Antibody substitutions against an Arm DNA-binding domain

The target is an Arm DNA-binding domain-containing protein from Sphingomonadaceae: MPSDRPGLAGKTTILTYIQINAAKPREKAWTLSDSQSLYLVIQPNGSKLWRFNYRFLDKQKKLHLGGWPTISLAEARARRDEAKKKIANGIDPALDKKRARIAANGLPAMIGPVS

The starting design is an antibody Fv: VH: EVQLVQSGAEVKKPGASVKVSCKASGYTFKYYPMYWVRQAPGQGLEWIGEIYPYYGQTNFNEKFKSRATLTVDTSTSTAYLELSSLRSEDTAVYYCARPDEGIYWGQGTLVTVSS VL: DIQMTQSPSSLSASVGDRVTITCKASQNINNALAWFQQKPGKAPKGLIYSASTLQSGVPSRFSGSGSGTDFTLTISSLQPEDFATYYCQQLLRLPRTFGQGTKVEIK

Backbone model:
Amino acid sequence: MPSDRPGLAGKTTILTYIQINAAKPREKAWTLSDSQSLYLVIQPNGSKLWRFNYRFLDKQKKLHLGGWPTISLAEARARRDEAKKKIANGIDPALDKKRARIAANGLPAMIGPVS
Amino acid sequence: EVQLVQSGAEVKKPGASVKVSCKASGYTFKYYPMYWVRQAPGQGLEWIGEIYPYYGQTNFNEKFKSRATLTVDTSTSTAYLELSSLRSEDTAVYYCARPDEGIYWGQGTLVTVSS
Amino acid sequence: DIQMTQSPSSLSASVGDRVTITCKASQNINNALAWFQQKPGKAPKGLIYSASTLQSGVPSRFSGSGSGTDFTLTISSLQPEDFATYYCQQLLRLPRTFGQGTKVEIK
Repeated sequence: MPSDRPGLAGKTTILTYIQINAAKPREKAWTLSDSQSLYLVIQPNGSKLWRFNYRFLDKQKKLHLGGWPTISLAEARARRDEAKKKIANGIDPALDKKRARIAANGLPAMIGPVS
Repeated sequence: EVQLVQSGAEVKKPGASVKVSCKASGYTFKYYPMYWVRQAPGQGLEWIGEIYPYYGQTNFNEKFKSRATLTVDTSTSTAYLELSSLRSEDTAVYYCARPDEGIYWGQGTLVTVSS
Repeated sequence: DIQMTQSPSSLSASVGDRVTITCKASQNINNALAWFQQKPGKAPKGLIYSASTLQSGVPSRFSGSGSGTDFTLTISSLQPEDFATYYCQQLLRLPRTFGQGTKVEIK
């Protein structure tokens, strides 16, 4: 366990299933942080939403990774790691997500909306 | 299905070390913690410690902190417990267990410490 | 350390009986409690996590309730295969501590 020392930039936070499951909504939205910029937003209405903060081309951005419990802690970590791989390869994961949605919706052989 | 398969029984002399392995399958190994627990003959369960494979972070029961080492090999999805300076009272069945979203146990590894 | 105290230490019951086992934590542990079954010579088997969530593959006759410091495992209709020792464990604080166990014997 890292000690609380002067000059240590933030300690590594490892979110647990127990913390998520016990989290209750508050008057305002609040968050629980995992490591590597993954966090869970607890909304006043009780929804729990995964987000990942990142930098791309010197801009601060955030990526939405889905909602708890449909998206588990393990799956949220996996989605964050996939986003990090895209960033390392020069791909903005948010823009790639939009391109995939646009391509799926524009396929000529498809009937009806893509959800 | 989650499965944890442990290495076979060990017989050791006092003062030696033992290394028990726990090979995981059926889930993404690096995203879940692994507990180590022991049970001496006719006794209850005793938590030794835990490891978070993604960061290698560990937490220990103070009783074992000076003699226990927890490691992982994520490429083989295997966790290891090494217990050094063995004494006769370390004779027990040693278990790995994966918590979070259910708790799954290995089959156990009997370690016998005798002269 | 959070002490986990189970009651009773042992009990005898007949097939079909409703069995209740309690677990008390020395401090508030919210819902961070698990129940395990262990048969002689076997590894523990998870039954309940988060105090009341039934683990996949566990029969519905098992249920858990409680929060804070007082928790209960219930077997609604005891079966011959339920002869075992039952443990609770708190997972909120370090070290992760277990109850001393409750042995259930089938008459």

The heavy chain sits against the target's helical Ala74, Arg77, Ala78 and Asp81, and reaches Ile14, Ser35 and Gln36. Both chains meet another helical stretch, carrying Tyr17, Ile18 and Asn21. Antibody residues are labelled heavy or light and numbered sequentially along each chain; unlabelled residues are the target's. Nothing here is measured in a laboratory: every structure and outcome is a computer prediction.

Round 1. Problem: Neither heavy Pro33 nor light Arg93 holds a steady target contact. What do heavy Pro33Asn and light Arg93Glu do? Solution: The modelled interface improves, and this becomes the running best. The antibody repositions, with heavy Asn33 hydrogen-bonding to Arg77 and the Leu15 backbone, and light Glu93 meeting Gly7. An amide offers bonds that proline cannot, a plausible benefit, though either substitution could be responsible.

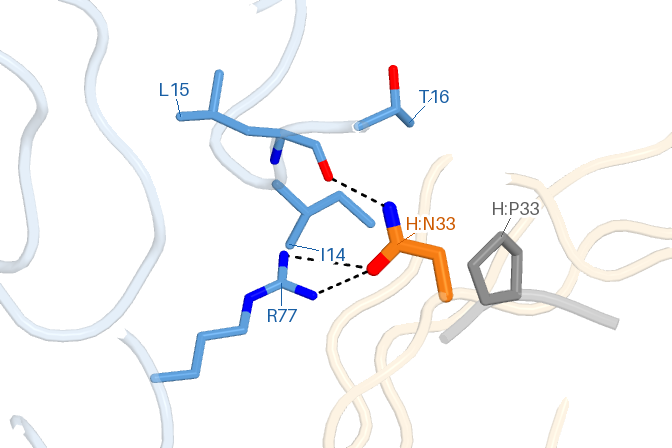
Heavy Pro33Asn near Leu15 and Arg77, with the old side chain gray, the new one orange and target residues blue. Here and below, any dashes link polar atoms that lie close in one sampled model; the text goes by what most predictions agree on, which may be fewer bonds.

Round 2. Problem: Heavy Tyr32 rests against Ala74. How does heavy Tyr32Arg fare? Solution: It is predicted to be tolerated, without displacing the running best. Arginine keeps the contact, which apparently needs no aromatic ring.

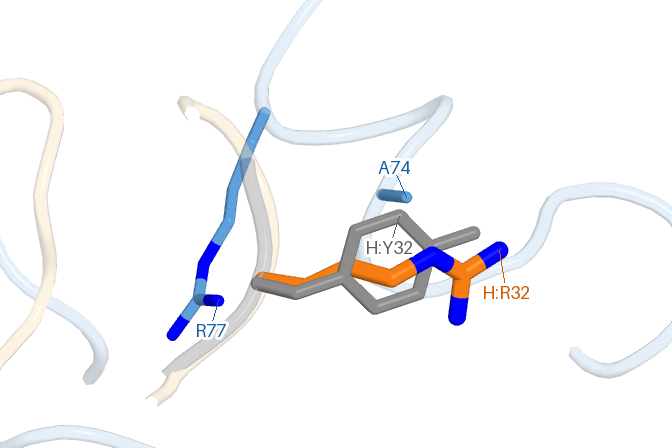
Heavy Tyr32Arg beside Ala74 and Arg77.

Round 3. Problem: Light Arg96 only grazes Ile14, Thr16 and Gln19. What follows from light Arg96Tyr? Solution: Predicted affinity increases greatly, and the substitution is kept. Light Tyr96 hydrogen-bonds to Gln19. A rigid ring with a polar tip probably suits this uncharged patch better than a flexible cation.

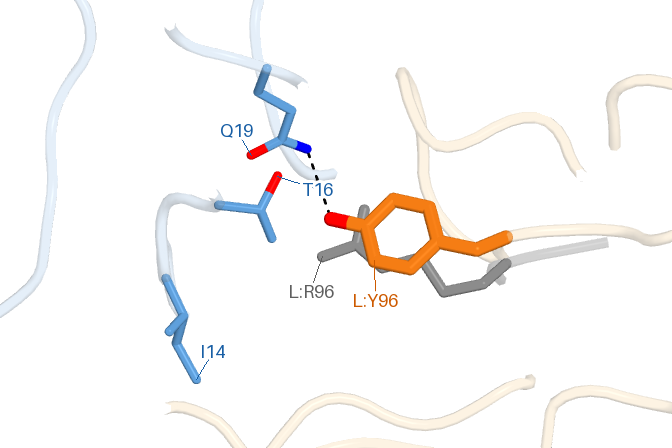
Light Arg96Tyr with Ile14, Thr16 and Gln19.

Round 4. Problem: Heavy Tyr52 lies against Ile14 and Arg77 and hydrogen-bonds to Arg80. What happens with heavy Tyr52Thr? Solution: Predicted affinity holds level, and the running best stands. Threonine retains only Ile14, but heavy Tyr31 gains packing and a hydrogen bond with Asp81, perhaps compensating.

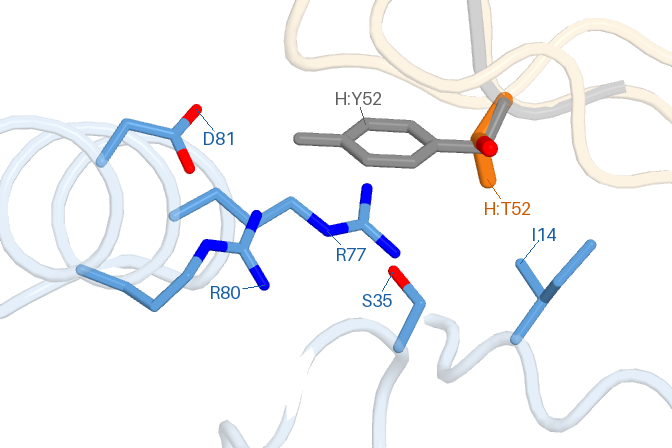
Heavy Tyr52Thr among Ile14, Arg77 and Arg80.

Round 5. Problem: Heavy Asn33 bonds to Leu15 and Arg77, while heavy Glu101 touches and hydrogen-bonds to Tyr17. What comes of heavy Asn33Tyr with heavy Glu101Val? Solution: The modelled interface deteriorates sharply, and both are discarded. No reliable arrangement of the complex emerges, so lost polar bonds or crowding by the ring remain guesses.

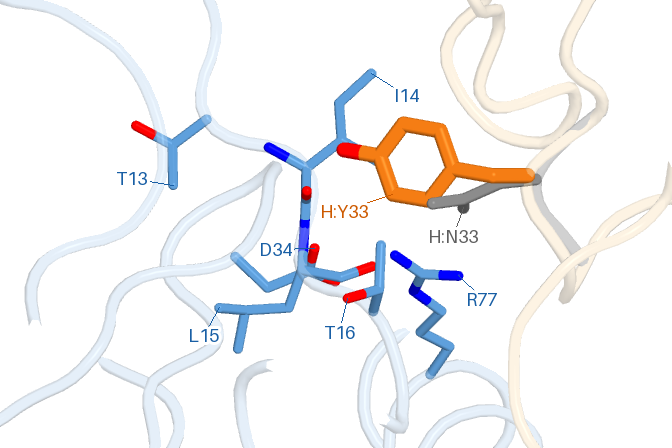
Heavy Asn33Tyr, overlaid on the earlier design's pose, near Leu15 and Arg77.

Round 6. Problem: Heavy Tyr35 skims Thr16, heavy Tyr52 meets Ile14, Arg77 and Arg80, and heavy Glu101 engages Tyr17. How do heavy Tyr35Gln, Tyr52Glu and Glu101Phe fare? Solution: The trio is predicted to be tolerated but is not adopted. Heavy Gln35 still skims Thr16, heavy Glu52 keeps only Ile14, and heavy Phe101 lies against Tyr17. The lost hydrogen bonds appear dispensable in this combination.

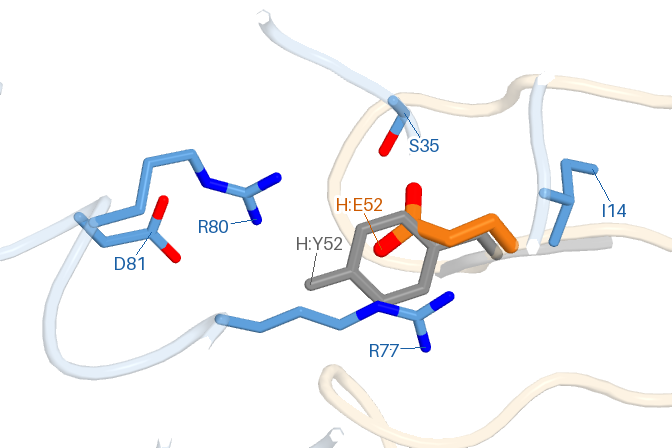
Heavy Tyr52Glu with Ile14, Arg77 and Arg80.

Round 7. Problem: Heavy Tyr54 leans on Asp81, heavy Gln57 touches Ile14 and bonds to Ser35, and heavy Pro99 has no steady partner. What do heavy Tyr54Arg, Gln57Lys and Pro99Ile bring? Solution: Predicted affinity increases, and all three enter the running best. Heavy Arg54 forms a salt bridge with Asp81, heavy Lys57 keeps only Ile14, and heavy Ile99 brushes Ile18. Heavy Tyr31 also gains packing and a hydrogen bond with Asp81. Fuller engagement of that carboxylate may help, but no substitution is isolated.

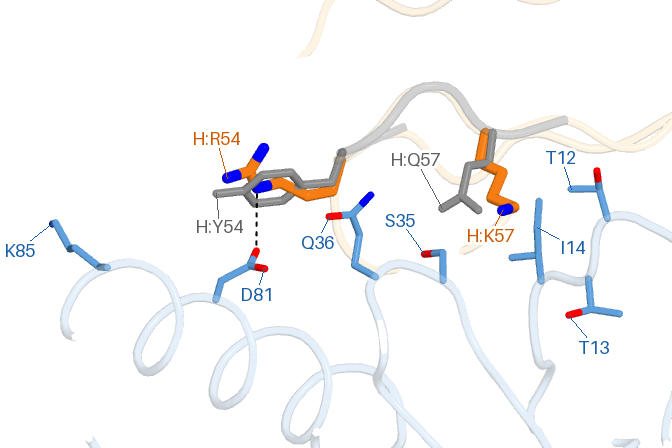
Heavy Gln57Lys and Tyr54Arg near Ile14, Ser35 and Asp81.

Round 8. Problem: Heavy Tyr31 spans Ala74, Arg77, Ala78 and Asp81, bonding to Asp81 and, through its own backbone, to Arg77. Heavy Ile99 brushes Ile18, and light Tyr49 covers Tyr17 and Ile18. What about heavy Tyr31Asp, heavy Ile99Thr and light Tyr49Asn? Solution: The set is predicted to be very damaging and is dropped. Heavy Asp31 keeps only Ala74, light Asn49 only Ile18, and heavy Thr99 nothing steady. Small polar side chains probably cannot cover the helical surfaces as the rings do.

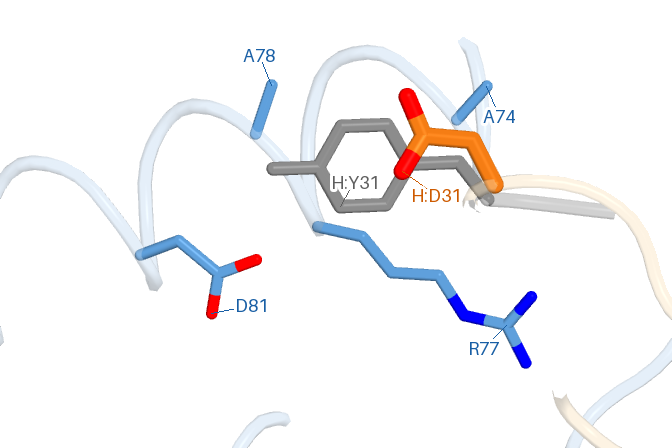
Heavy Tyr31Asp against Ala74, Arg77, Ala78 and Asp81.

Round 9. Problem: Light Tyr96 hydrogen-bonds to Gln19. What does the reversal, light Tyr96Arg, do? Solution: Predicted affinity decreases, so tyrosine stays. Arginine again merely grazes Ile14, Thr16 and Gln19, supporting the inference that tyrosine's shape and bond suit this spot.

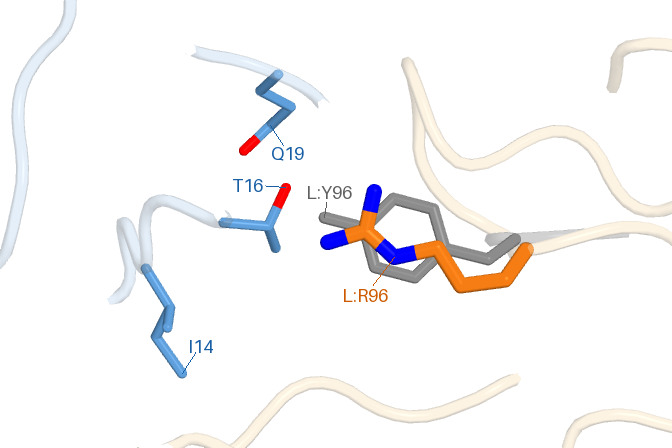
Light Tyr96Arg with Ile14, Thr16 and Gln19.

Round 10. Problem: Heavy Tyr35 skims Thr16, and the backbone of light Leu92 bonds to Gln19. How do heavy Tyr35Asn and light Leu92Gln fare? Solution: The modelled interface is about as good as before, and the running best remains. Heavy Asn35 has no steady contact, and light Gln92 only brushes Gln19 and Ala22. Both original contacts seem expendable here.

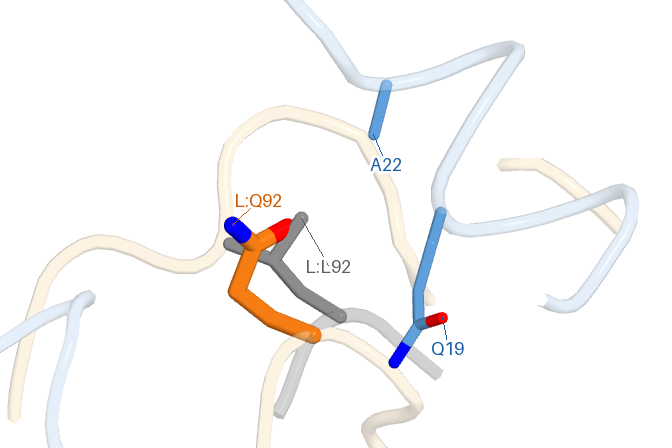
Light Leu92Gln beside Gln19 and Ala22.

Round 11. Problem: Heavy Asn33 bonds to Leu15 and Arg77, and heavy Arg54 pairs with Asp81. What follows from heavy Asn33Tyr with heavy Arg54Gly? Solution: Predicted affinity decreases steeply, and neither is kept. Heavy Tyr33 meets Thr16 and Ile14, bonding to the latter's backbone, but lacks asparagine's links. Heavy Gly54 holds nothing, and heavy Tyr55 leaves Asp81, although heavy Lys30 pairs with it. The new contacts seem poor replacements for the old network.

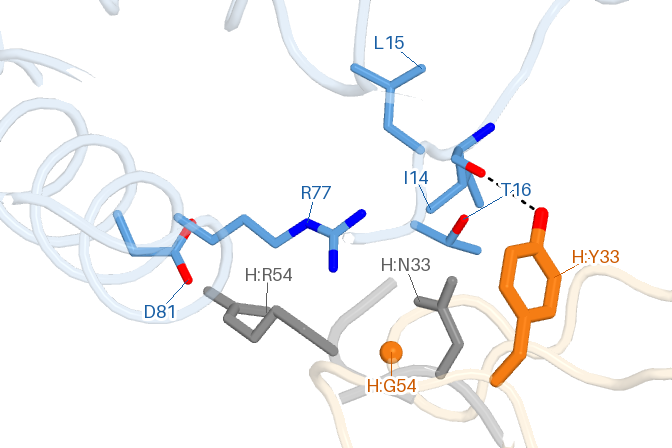
Heavy Asn33Tyr and Arg54Gly with Ile14, Leu15, Arg77 and Asp81.

Round 12. Problem: Heavy Asp100 sits against Tyr17. What is the effect of heavy Asp100Phe? Solution: The modelled interface deteriorates, so aspartate stays. Phenylalanine makes only glancing contact with Tyr17 and Ile18. The larger ring may fit this loop position poorly, despite having an aromatic neighbor.

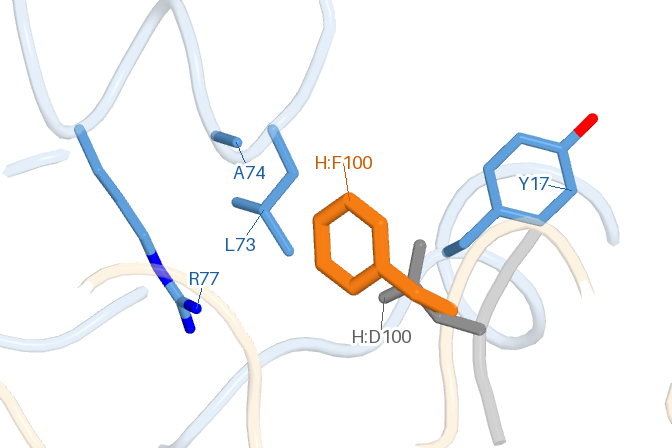
Heavy Asp100Phe near Tyr17, Leu73 and Ala74.

Round 13. Problem: Heavy Tyr32 touches Ala74, and heavy Arg54 makes its salt bridge with Asp81. What do heavy Tyr32Ser and Arg54Asp do? Solution: Predicted affinity is essentially unchanged, as is the running best. Heavy Ser32 just reaches Arg77, and heavy Asp54 puts a negative charge near Asp81. The contacts do not explain this tolerance, which cautions against crediting the salt bridge for round 7.

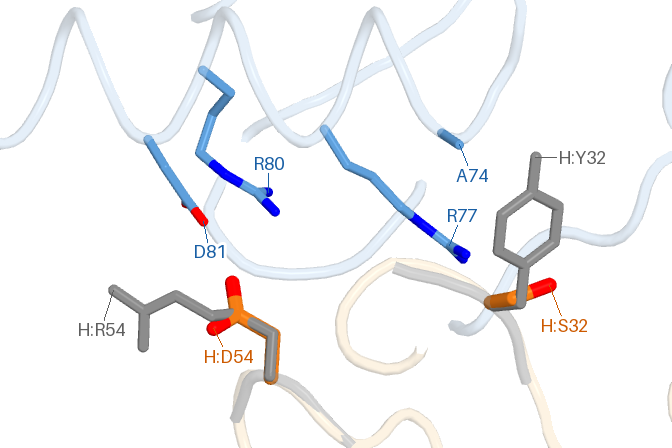
Heavy Arg54Asp and Tyr32Ser with Ala74, Arg77 and Asp81.

Round 14. Problem: Heavy Tyr55 lies against Gln36 and Asp81, bonding to the latter, while light Ala32 grazes Ile18 and Ala22. What comes of heavy Tyr55Asp with light Ala32Gln? Solution: The pair is predicted to be severely damaging and is set aside. The complex cannot be placed with confidence. Repulsion from Asp81 and crowding by glutamine are both possible, but unproven.

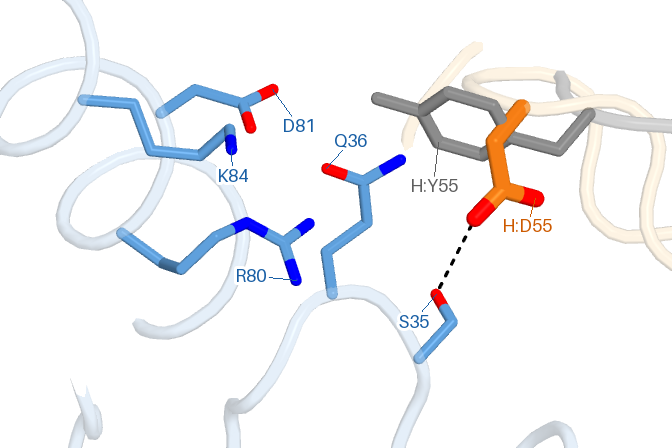
Heavy Tyr55Asp near Gln36 and Asp81.

Round 15. Problem: Heavy Asn33 links Leu15 and Arg77, and heavy Tyr52 touches Ile14 and Arg77 while bonding to Arg80. How do heavy Asn33Tyr and Tyr52Phe fare? Solution: The modelled interface deteriorates markedly, and both are rejected. The antibody shifts, with heavy Tyr33 against Ile14 and Thr16. Heavy Phe52 keeps its packing but loses the Arg80 bond. Since rounds 4 and 6 tolerate that loss, heavy Asn33Tyr is the likelier cause, though it is never tested alone.

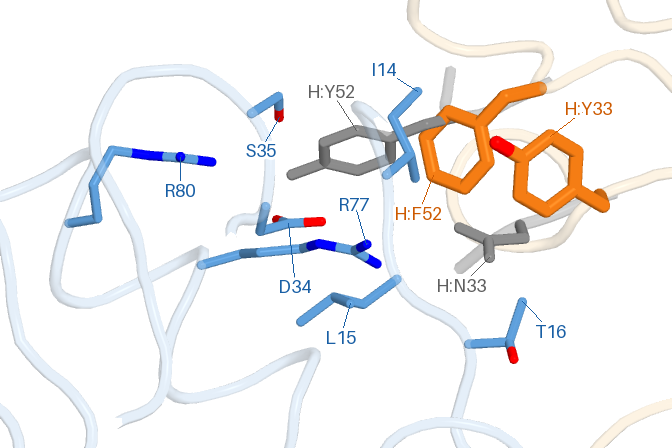
Heavy Tyr52Phe and Asn33Tyr among Ile14, Leu15, Arg77 and Arg80.

Round 16. Problem: Heavy Tyr31 covers the helix from Ala74 to Asp81, heavy Tyr55 touches Gln36 and Asp81, and both hydrogen-bond to Asp81. What happens with heavy Tyr31Phe and Tyr55Gln? Solution: A large decrease in predicted affinity leaves the running best in place. Heavy Phe31 preserves the packing and the backbone bond to Arg77, while heavy Gln55 touches Gln36 and bonds to Ser35. Neither bonds to Asp81, suggesting that one or both hydroxyls matter.

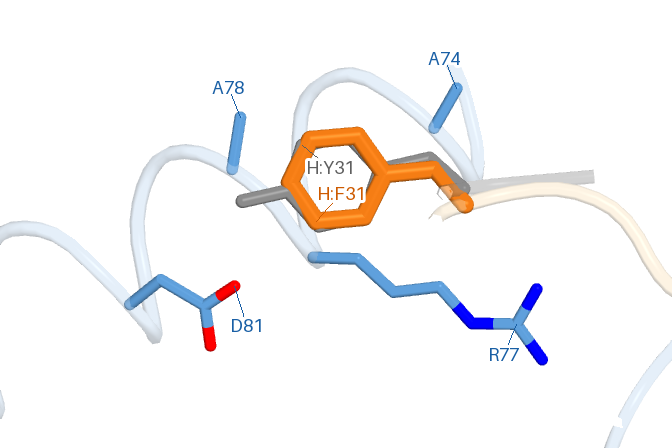
Heavy Tyr31Phe alongside Ala74, Arg77, Ala78 and Asp81.

Round 17. Problem: Heavy Tyr31 lies along that helix and bonds to Asp81, while heavy Ile51 skims Ile14. What do heavy Tyr31Phe and Ile51Trp bring? Solution: They are predicted to be strongly damaging and are not kept. Heavy Phe31 retains its other partners but loses Asp81, and heavy Trp51 has no steady contact. The missing hydroxyl is again suspect, though bulky tryptophan could also distort its own loop.

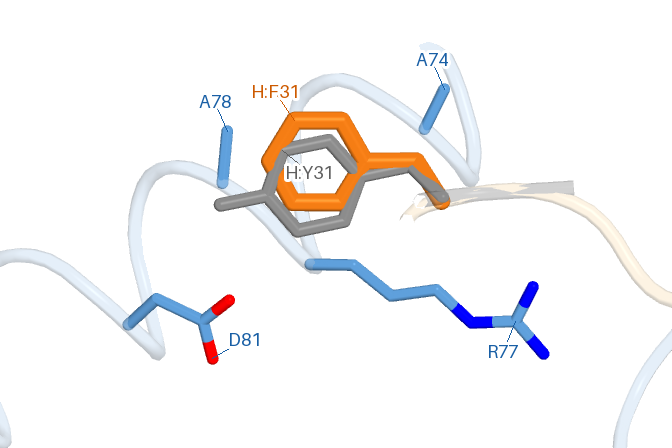
Heavy Tyr31Phe facing Ala74, Arg77, Ala78 and Asp81.

Round 18. Problem: Heavy Glu101 rests on Tyr17, while light Tyr96 and the light Leu92 backbone bond to Gln19. What follows from heavy Glu101Asp, light Leu92Gly and light Tyr96Val? Solution: Predicted affinity decreases greatly, and the set is discarded. The antibody moves, leaving only faint contacts: heavy Asp101 with Ser72, light Gly92 with Ile18, Asn21 and Ala22, and light Val96 with Ile18. Losing the hold on Gln19 probably contributes, consistent with round 9.

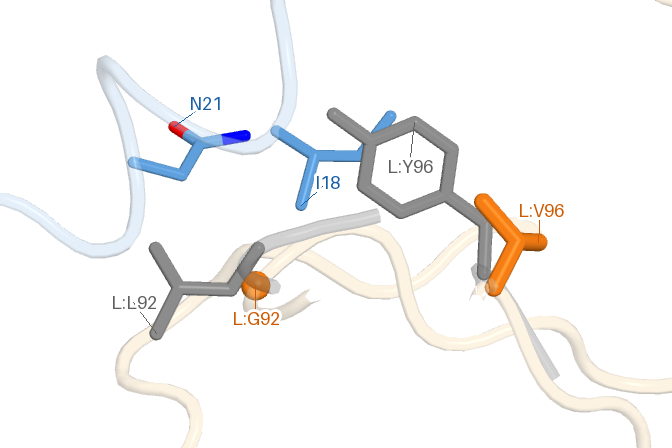
Light Leu92Gly and Tyr96Val near Ile18 and Asn21, with the old binder overlaid on the new pose.

The overall best is the round 7 design: VH: EVQLVQSGAEVKKPGASVKVSCKASGYTFKYYNMYWVRQAPGQGLEWIGEIYPRYGKTNFNEKFKSRATLTVDTSTSTAYLELSSLRSEDTAVYYCARIDEGIYWGQGTLVTVSS VL: DIQMTQSPSSLSASVGDRVTITCKASQNINNALAWFQQKPGKAPKGLIYSASTLQSGVPSRFSGSGSGTDFTLTISSLQPEDFATYYCQQLLELPYTFGQGTKVEIK

It carries heavy Pro33Asn, Tyr54Arg, Gln57Lys and Pro99Ile, with light Arg93Glu and Arg96Tyr. Its interface is modelled with confidence and is predicted to be far better than the starting one.

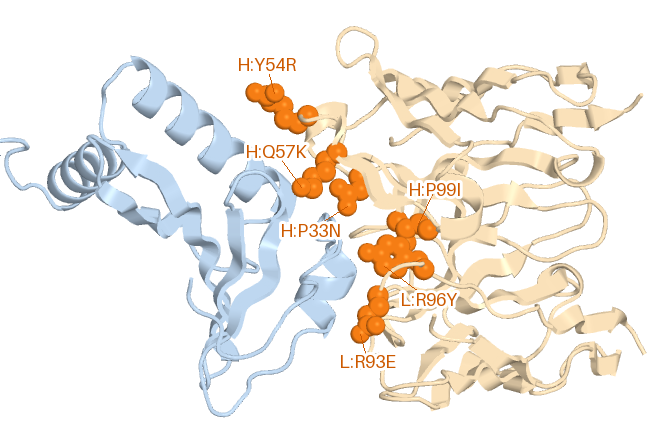
The whole final complex, with the target pale blue, the binder pale orange and side chains that differ from the start as orange spheres.

What does this target want from a binder? The predictions most clearly favor tyrosine at light 96, bonding to Gln19. On evidence from combined substitutions, they also favor a small amide at heavy 33, linking the Leu15 backbone and Arg77, and tyrosines at heavy 31 and 55, which offer both packing surface and hydroxyls for Asp81. Around Tyr17 and Ile18, they favor aspartate over phenylalanine at heavy 100 and, more tentatively, keeping light Tyr49.

Heavy 32, 35, 52, 54 and 101 and light 92 accept at least some replacements, so a visible bond is not always a necessary one. The predictions argue against arginine at light 96, a bulky ring at heavy 33 or 100, and combinations that strip away the tyrosines facing Asp81 or Gln19.